# Nanobody substitutions against a staphylococcal DUF1024 family protein

Target, a DUF1024 family protein from Staphylococcus: MAYEYEHEHRNMKAGVYSGLATNESVEEIKEVYRKAKAFDEVKQYALSKNKDFEDRKDTARSNKEFNYFNTLQIANRAIINKCKQLEDNQND

Starting nanobody, numbered sequentially along the chain: EVQLQASGGGLVQAGGSLRLSCAASRSLSSFPFAGWYRQAPGKQRELVASITSDGTLNYPDSVKGRFAISRDNAENTVYLQMNSLKPEDTAVYYCNTVTFNFRQFWGQGTQVTVSS

Here is the predicted structure of the unmutated complex.
Amino acid sequence: MAYEYEHEHRNMKAGVYSGLATNESVEEIKEVYRKAKAFDEVKQYALSKNKDFEDRKDTARSNKEFNYFNTLQIANRAIINKCKQLEDNQND
Amino acid sequence: EVQLQASGGGLVQAGGSLRLSCAASRSLSSFPFAGWYRQAPGKQRELVASITSDGTLNYPDSVKGRFAISRDNAENTVYLQMNSLKPEDTAVYYCNTVTFNFRQFWGQGTQVTVSS
């Protein structure tokens, strides 16, 4: 146990100087960053769509058009709320 | 493609209750929106209840406290419990859903008639 853990720790340090362990650590960090950025982009897209749907409701020429965009906005708000719930759960 | 089948309509006396069902051909658990609209003769279609994937429920003031929407994900079914029915609730009731790419799908209507 301790020998195996220390051996792996030493190999990580050697990899940092040789670039192999650095590449693995860099790839892990890149993957985390990519997923976090993708999440932020989805959230921002949903927030932007909320404004678009609100503008379309405000300029609707008929009840049918109003209901169409109102329904889409309610659906999109569920996506925004889910993003907020996921962010709040990560603070636990 | 989503197919929706609405049922449970009928004739009921004022003050009575009905429960509408909307069975879906696919799982509704991941869809952001499911809801019920109604349309009376000569009137425009209006939203009367919605349930979203985050669990939020929405009702207009005209039915708030009398209507309750719920979802059974195991049965892929959305329900509308209508209590204290009034003659002005007489309409064809439609269920619908919205997918994550903002497509809307509609069921066939079910007639609700409330007599005084």
């Amino acid at each position: 146990m301790a020998y195996e853990y220390e051996h792996e720790h030493r190999n990580m340090k050697a990899g940092v100087y040789s670039g192999l362990a650095t590449n693995e650590s860099v790839e892990e960090i890149k993957e985390v960053y990519r997923k976090a950025k993708a999440f932020d982009e989805v959230k921002q897209y949903a927030l932007s769509k909320n404004k678009d749907f609100e503008d379309r409701k405000d300029t609707a020429r008929s009840n049918k058009e109003f209901n169409y965009f109102n329904t889409l906005q309610i659906a999109n708000r569920a996506i925004i709320n889910k993003c907020k719930q996921l962010e709040d759960n990560q603070n636990d | 493609e989503v197919q929706l089948q609405a049922s449970g309509g009928g004739l009921v006396q004022a003050g009575g209750s009905l429960r509408l069902s909307c069975a879906a051909s696919r799982s509704l658990s991941s869809f952001p929106f499911a809801g019920w609209y109604r349309q009376a003769p000569g009137k425009q279609r209006e939203l009367v209840a919605s349930i979203t994937s985050d669990g939020t429920l929405n009702y207009p003031d005209s039915v708030k406290g009398r209507f309750a929407i719920s979802r059974d994900n195991a049965e892929n079914t959305v329900y509308l419990q209508m209590n204290s029915l009034k003659p002005e609730d007489t309409a064809v009731y439609y269920c619908n859903t919205v997918t994550f790419n903002f497509r809307q799908f509609w069921g066939q209507g079910t007639q609700v008639t409330v007599s005084s």

All structures and binding effects described here are computed predictions, not measurements.

1. The first trial changes nanobody Ser53 to Asn, Asp54 to Val and Phe102 to Trp. Ser53 grazes target Ala78, Asp54 touches Ala78 and hydrogen-bonds to Asn81, and Phe102 rests against target Phe53, Leu72 and Asn76. Placed in the starting baseline, these substitutions shift predicted binding unfavorably. No reliable pose emerges, so the cause is unclear.

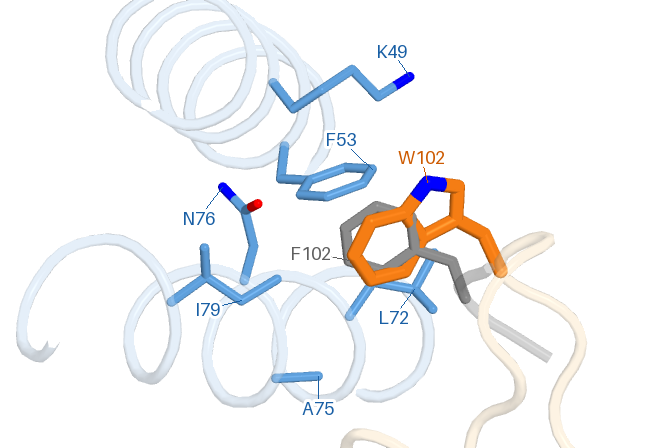
Phe102 to Trp near target Phe53, Leu72 and Asn76, with the old side chain gray, the new orange and target residues blue. Only one of the repeated predictions is pictured each time, with dashes for its possible hydrogen bonds; the description keeps to bonds found in a majority of the models.

2. Nanobody Pro32 goes to Leu, Thr52 to Glu and Gln104 to Leu. On the target, Pro32 touches Ala75, Thr52 meets Ile74 and Ala78, and Gln104 covers Tyr68, Thr71 and Leu72 while hydrogen-bonding to the Tyr68 backbone. The predicted outcome for target engagement is a large loss. The new contacts are uncertain, but a charge beside nonpolar Ile74 may be costly.

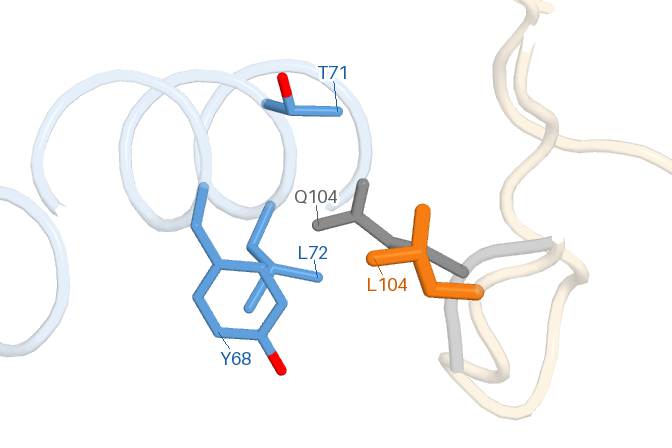
Gln104 to Leu beside target Tyr68, Thr71 and Leu72.

3. In CDR1, Pro32 changes to Leu and Phe33 to Ile. Both original residues touch target Ala75, and Phe33 also covers Thr71 and Ile74. Checked in silico, the pair looks like a major downgrade. There is no dependable pose, though Ile may be a poor replacement for a broad ring lying on a helix.

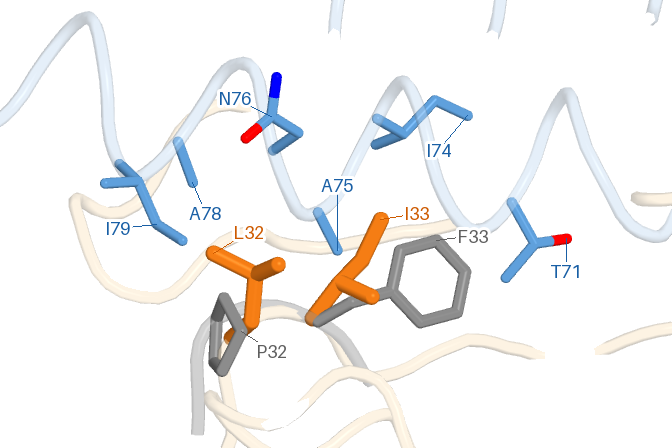
Pro32 to Leu and Phe33 to Ile, overlaid on the baseline pose near target Thr71, Ile74 and Ala75.

4. This trial takes nanobody Phe33 to Leu, Asp54 to Tyr and Phe102 to Ser. The old residues meet the target around Ile74, Asn81 and Leu72, respectively. The takeaway is that predicted binding deteriorates sharply. The variant cannot be placed reliably, and removing both phenylalanines plausibly sacrifices too much nonpolar contact.

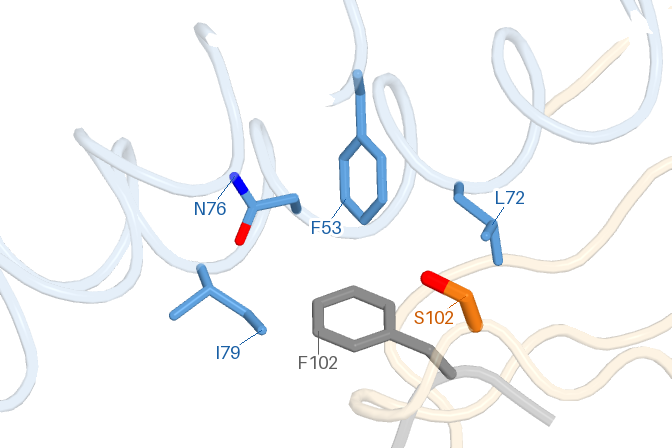
Phe102 to Ser, overlaid on the baseline pose near target Phe53, Leu72 and Asn76.

5. Nanobody Phe33 changes to Val, Asp54 to Phe and Gln104 to Val. Phe33 covers target Thr71, Ile74 and Ala75, while the other two hydrogen-bond to target Asn81 and Tyr68. In the baseline, this set shifts modelled binding very unfavorably. No trustworthy pose results, but the short valines may fail to reach the helix.

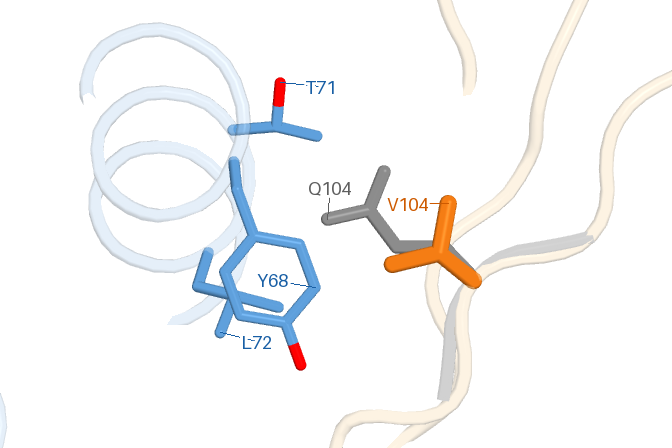
Gln104 to Val, overlaid on the baseline pose near target Tyr68, Thr71 and Leu72.

6. In CDR1, Pro32 goes to Val and Ala34 to His. Pro32 touches target Ala75, and Ala34 has no consistent contact. The computed outcome for engagement is an improvement, and both substitutions enter the baseline. Val32 reaches target Ile79 as well as Ala75, and nanobody Phe102 picks up both while losing target Phe53. Fuller nonpolar coverage is a likely reason, although His34, still without steady contact, could help indirectly.

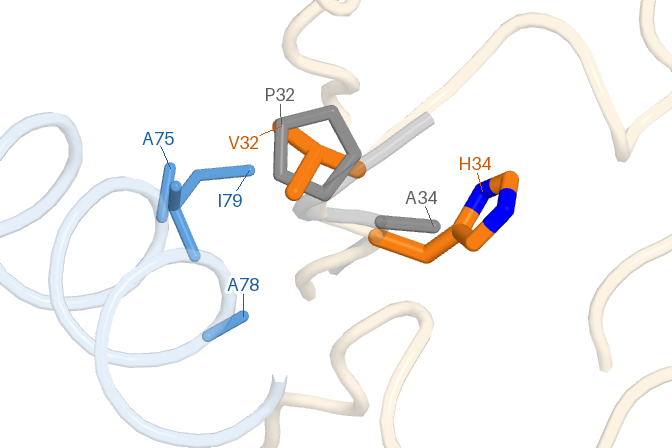
Pro32 to Val and Ala34 to His, with target Ala75, Ala78 and Ile79.

7. Nanobody Ser50 changes to Tyr, Thr52 to Val and Gln104 to Met. Ser50 only brushes target Ile74, Thr52 touches Ile74 and Ala78, and Gln104 hydrogen-bonds to Tyr68. Checked in silico, this looks like an upgrade, and all three carry forward. Tyr50 now lies against Ile74, Val52 keeps Ala78, and Met104 covers target Tyr68, Thr71 and Leu72. Hydrogen bonds from nanobody positions 54 and 104 disappear, suggesting that added nonpolar contact can outweigh them.

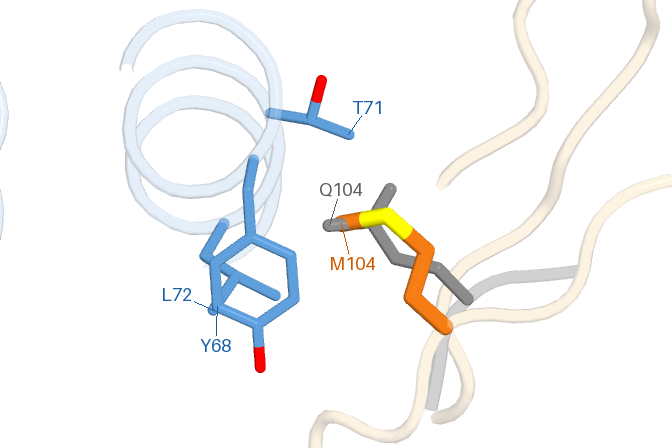
Gln104 to Met beside target Tyr68, Thr71 and Leu72.

8. This trial takes nanobody Val32 to Asp and Phe100 to Val. Both old residues touch target Ile79, and Val32 also meets Ala75. The takeaway is that modelled binding deteriorates greatly. No reliable pose is available, but a charge and a shorter side chain probably both suit this hydrophobic patch poorly.

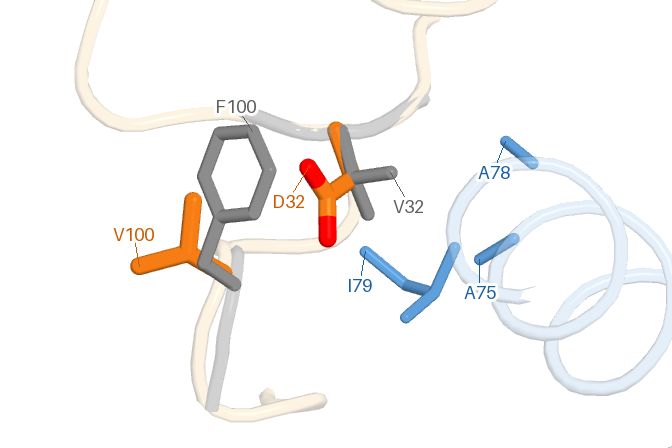
Val32 to Asp and Phe100 to Val, overlaid on the baseline pose near target Ala75 and Ile79.

9. Nanobody Tyr50 goes to Met, Phe100 to Tyr and Phe102 to Leu. Tyr50 touches target Ile74, Phe100 touches Ile79, and Phe102 currently spans target Phe53, Leu72, Ala75, Asn76 and Ile79. Placed in the baseline, the substitutions shift predicted binding unfavorably. Met50 and Tyr100 keep their partners, but Leu102 loses Leu72 and Ile79, and nanobody Val32 also loses Ile79. The reduced coverage may explain the decline.

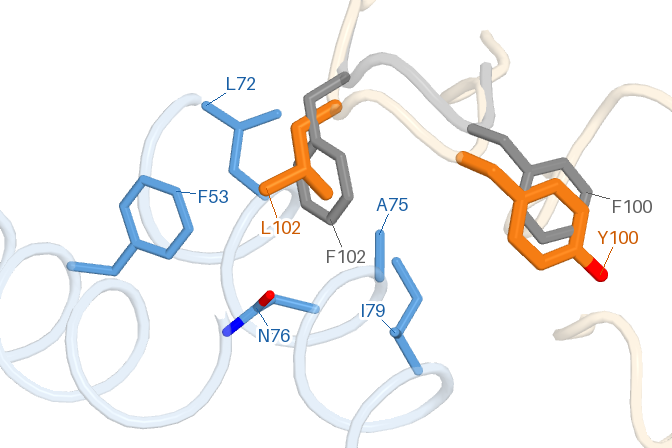
Phe100 to Tyr and Phe102 to Leu near target Phe53, Asn76 and Ile79.

10. Nanobody Val32 changes to Pro, Tyr50 to Ser and Val52 to Thr, their starting identities. On the target, Val32 touches Ala75 and Ile79, Tyr50 touches Ile74, and Val52 touches Ala78. The predicted outcome for engagement is a loss. Thr52 meets Ile74 and Ala78, but Ser50 scarcely reaches Ile74, and nanobody Pro32 and Phe102 both miss Ile79. This suggests that covering the two isoleucines matters.

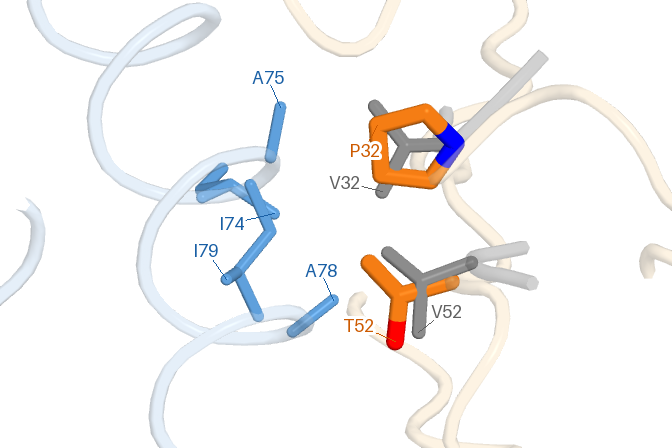
Val32 to Pro and Val52 to Thr near target Ile74, Ala75, Ala78 and Ile79.

11. This trial takes nanobody Val32 to Leu, Tyr50 to Glu and Val98 to Ser. Val32 covers target Ala75 and Ile79, Tyr50 covers Ile74, and Val98 covers Leu72 and Ala75. Checked in silico, the set looks like a severe downgrade. Its pose is uncertain, though polar groups facing Ile74 and Leu72 would probably shed water without finding good partners.

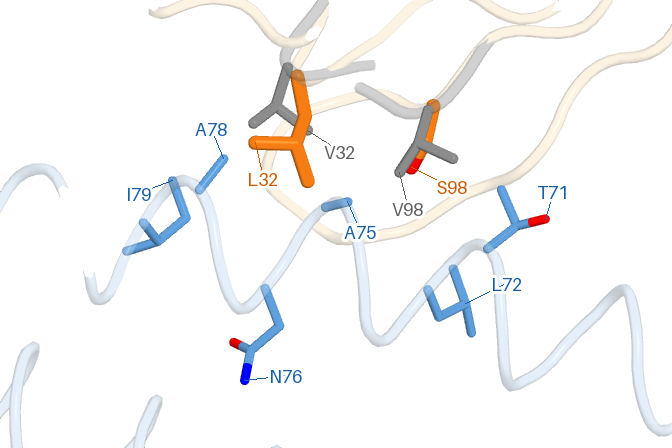
Val32 to Leu and Val98 to Ser, overlaid on the baseline pose near target Leu72, Ala75 and Ile79.

12. Nanobody Val32 goes to Asn, Val52 to Ile and Val98 to Ala. Together these valines touch target Leu72, Ala75, Ala78 and Ile79. The takeaway is that computed binding deteriorates. Ile52 adds target Ile74, but Ala98 only skims the helix, and nanobody positions 32, 100 and 102 all lose Ile79. Uncovering that residue plausibly outweighs the gain.

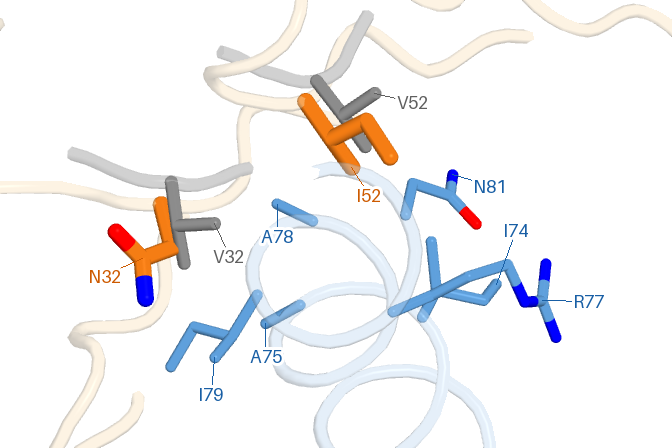
Val32 to Asn and Val52 to Ile near target Ile74, Ala75, Ala78 and Ile79.

13. Nanobody Tyr50 changes to Arg, Phe102 to Gly and Met104 to Val. Tyr50 touches target Ile74, Phe102 bridges target Phe53 and the helix around Asn76, and Met104 covers Tyr68, Thr71 and Leu72. In the baseline, these substitutions shift predicted binding very unfavorably. No dependable pose emerges. Gly removes a widely engaged ring and may loosen CDR3, but the other substitutions could share responsibility.

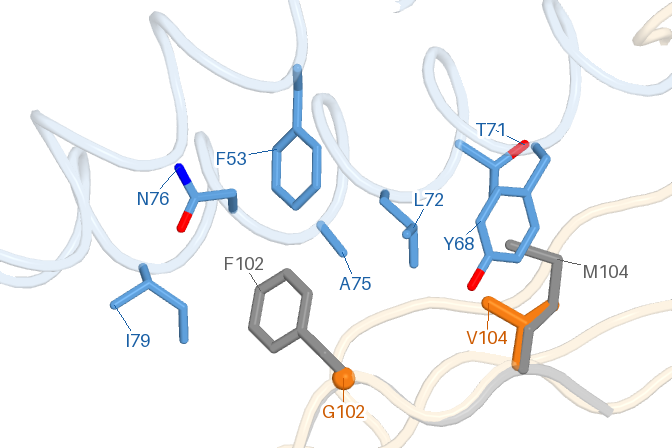
Phe102 to Gly and Met104 to Val, overlaid on the baseline pose near target Phe53, Tyr68 and Leu72.

14. This trial takes nanobody Phe33 to Leu and Val52 to Tyr. Phe33 rests on target Thr71 and Ile74, and Val52 on Ala78. The modelled outcome for engagement is a large loss. New contacts cannot be assigned reliably. Every variant lacking a ring at position 33 has fared badly, which suggests that the ring matters, although Tyr52 might also crowd the helix.

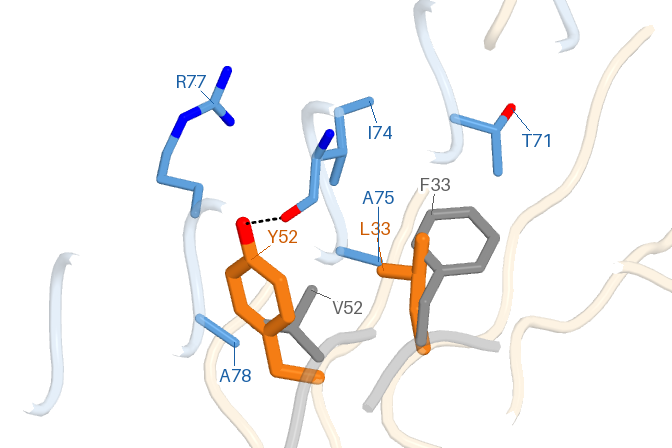
Phe33 to Leu and Val52 to Tyr near target Thr71, Ile74 and Ala78.

15. In CDR3, Asn96 changes to Gly and Phe100 to Thr. Asn96 grazes target Thr71, and Phe100 lies against Ile79. Checked in silico, the pair looks like a downgrade. Neither new residue holds a steady contact, and nanobody Val32 also slips off Ile79, again pointing to coverage of that residue as a likely factor.

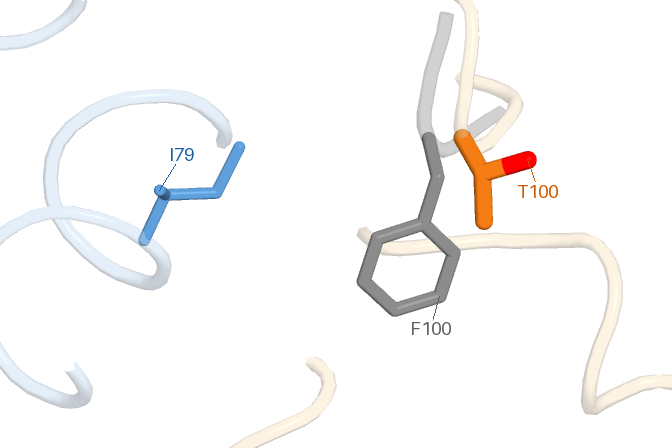
Phe100 to Thr beside target Ile79.

16. Nanobody Phe33 goes to Tyr, Val52 to Thr and Ser53 to Phe. Phe33 touches target Thr71 and Ile74, Val52 touches Ala78, and Ser53 has no consistent partner. The takeaway is that predicted binding improves, and all three join the baseline. Tyr33 and Thr52 retain those contacts, while the nanobody's new Phe53 covers target Ala78, Ile79 and Lys82. That added surface is the likeliest reason, though it is not tested alone. The gain comes despite framework Tyr37 and Gln44 losing target contacts.

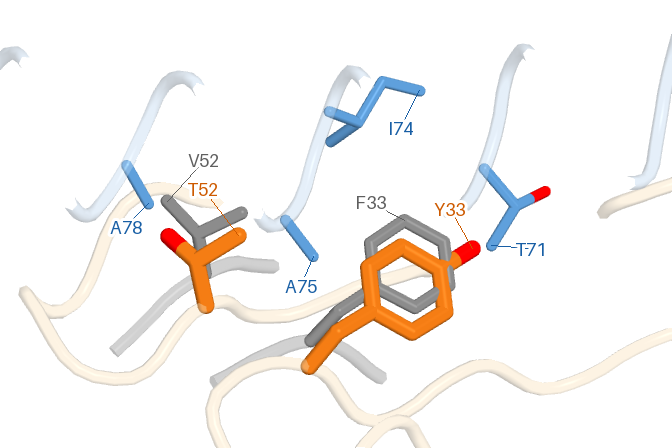
Phe33 to Tyr and Val52 to Thr near target Thr71, Ile74 and Ala78.

17. Nanobody Phe53 changes to Trp and Phe102 to Tyr. The former touches target Ala78, Ile79 and Lys82, and the latter target Lys49, Phe53, Ala75, Asn76 and Ile79. Placed in the baseline, the pair leaves predicted binding about where it was and is not kept. Trp53 loses Ala78, while Tyr102 gives up Ala75 and Ile79 and hydrogen-bonds to Asn76. Nanobody Asp54 also regains its bond to target Asn81, so gains and losses may cancel.

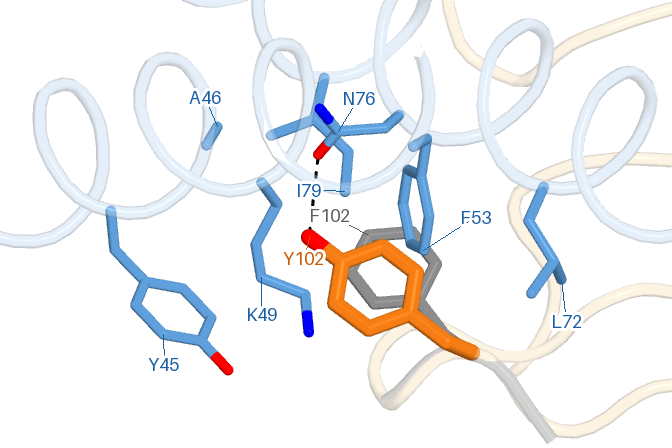
Phe102 to Tyr near target Lys49, Phe53, Asn76 and Ile79.

The best design comes from trial 16. It carries Pro32 to Val, Phe33 to Tyr, Ala34 to His, Ser50 to Tyr, Ser53 to Phe and Gln104 to Met. It is predicted to bind far better than the start, with moderate confidence in the modelled interface.

Final nanobody: EVQLQASGGGLVQAGGSLRLSCAASRSLSSFVYHGWYRQAPGKQRELVAYITFDGTLNYPDSVKGRFAISRDNAENTVYLQMNSLKPEDTAVYYCNTVTFNFRMFWGQGTQVTVSS

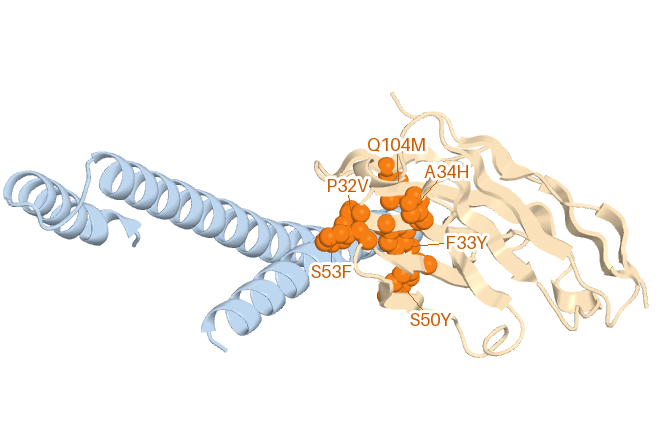
The final complex, with the target pale blue, the nanobody pale orange and side chains that differ from the start as orange spheres.

The predictions favor broad, largely nonpolar coverage of the target's helical face from Tyr68 to Lys82, especially Ile74 and Ile79. On the nanobody, that means aromatic rings at 33 and 50 against Ile74, and at 53 and 100 against Ile79. A further ring at 102 bridges this face to target Lys49 and Phe53. Between the rings, the favored residues are compact: Val at 32 and 98 over target Ala75, and Thr or Val at 52 over Ala78. Met at 104 suits target Tyr68 and Thr71.

The predictions disfavor designs with charges at nanobody positions 32, 50 or 52, Leu at 32, a nonaromatic residue at 33, or smaller side chains at 98, 100 or 102. The starting hydrogen bonds appear expendable when nonpolar contact grows. Because every trial combines substitutions, each preference at a single position remains an inference.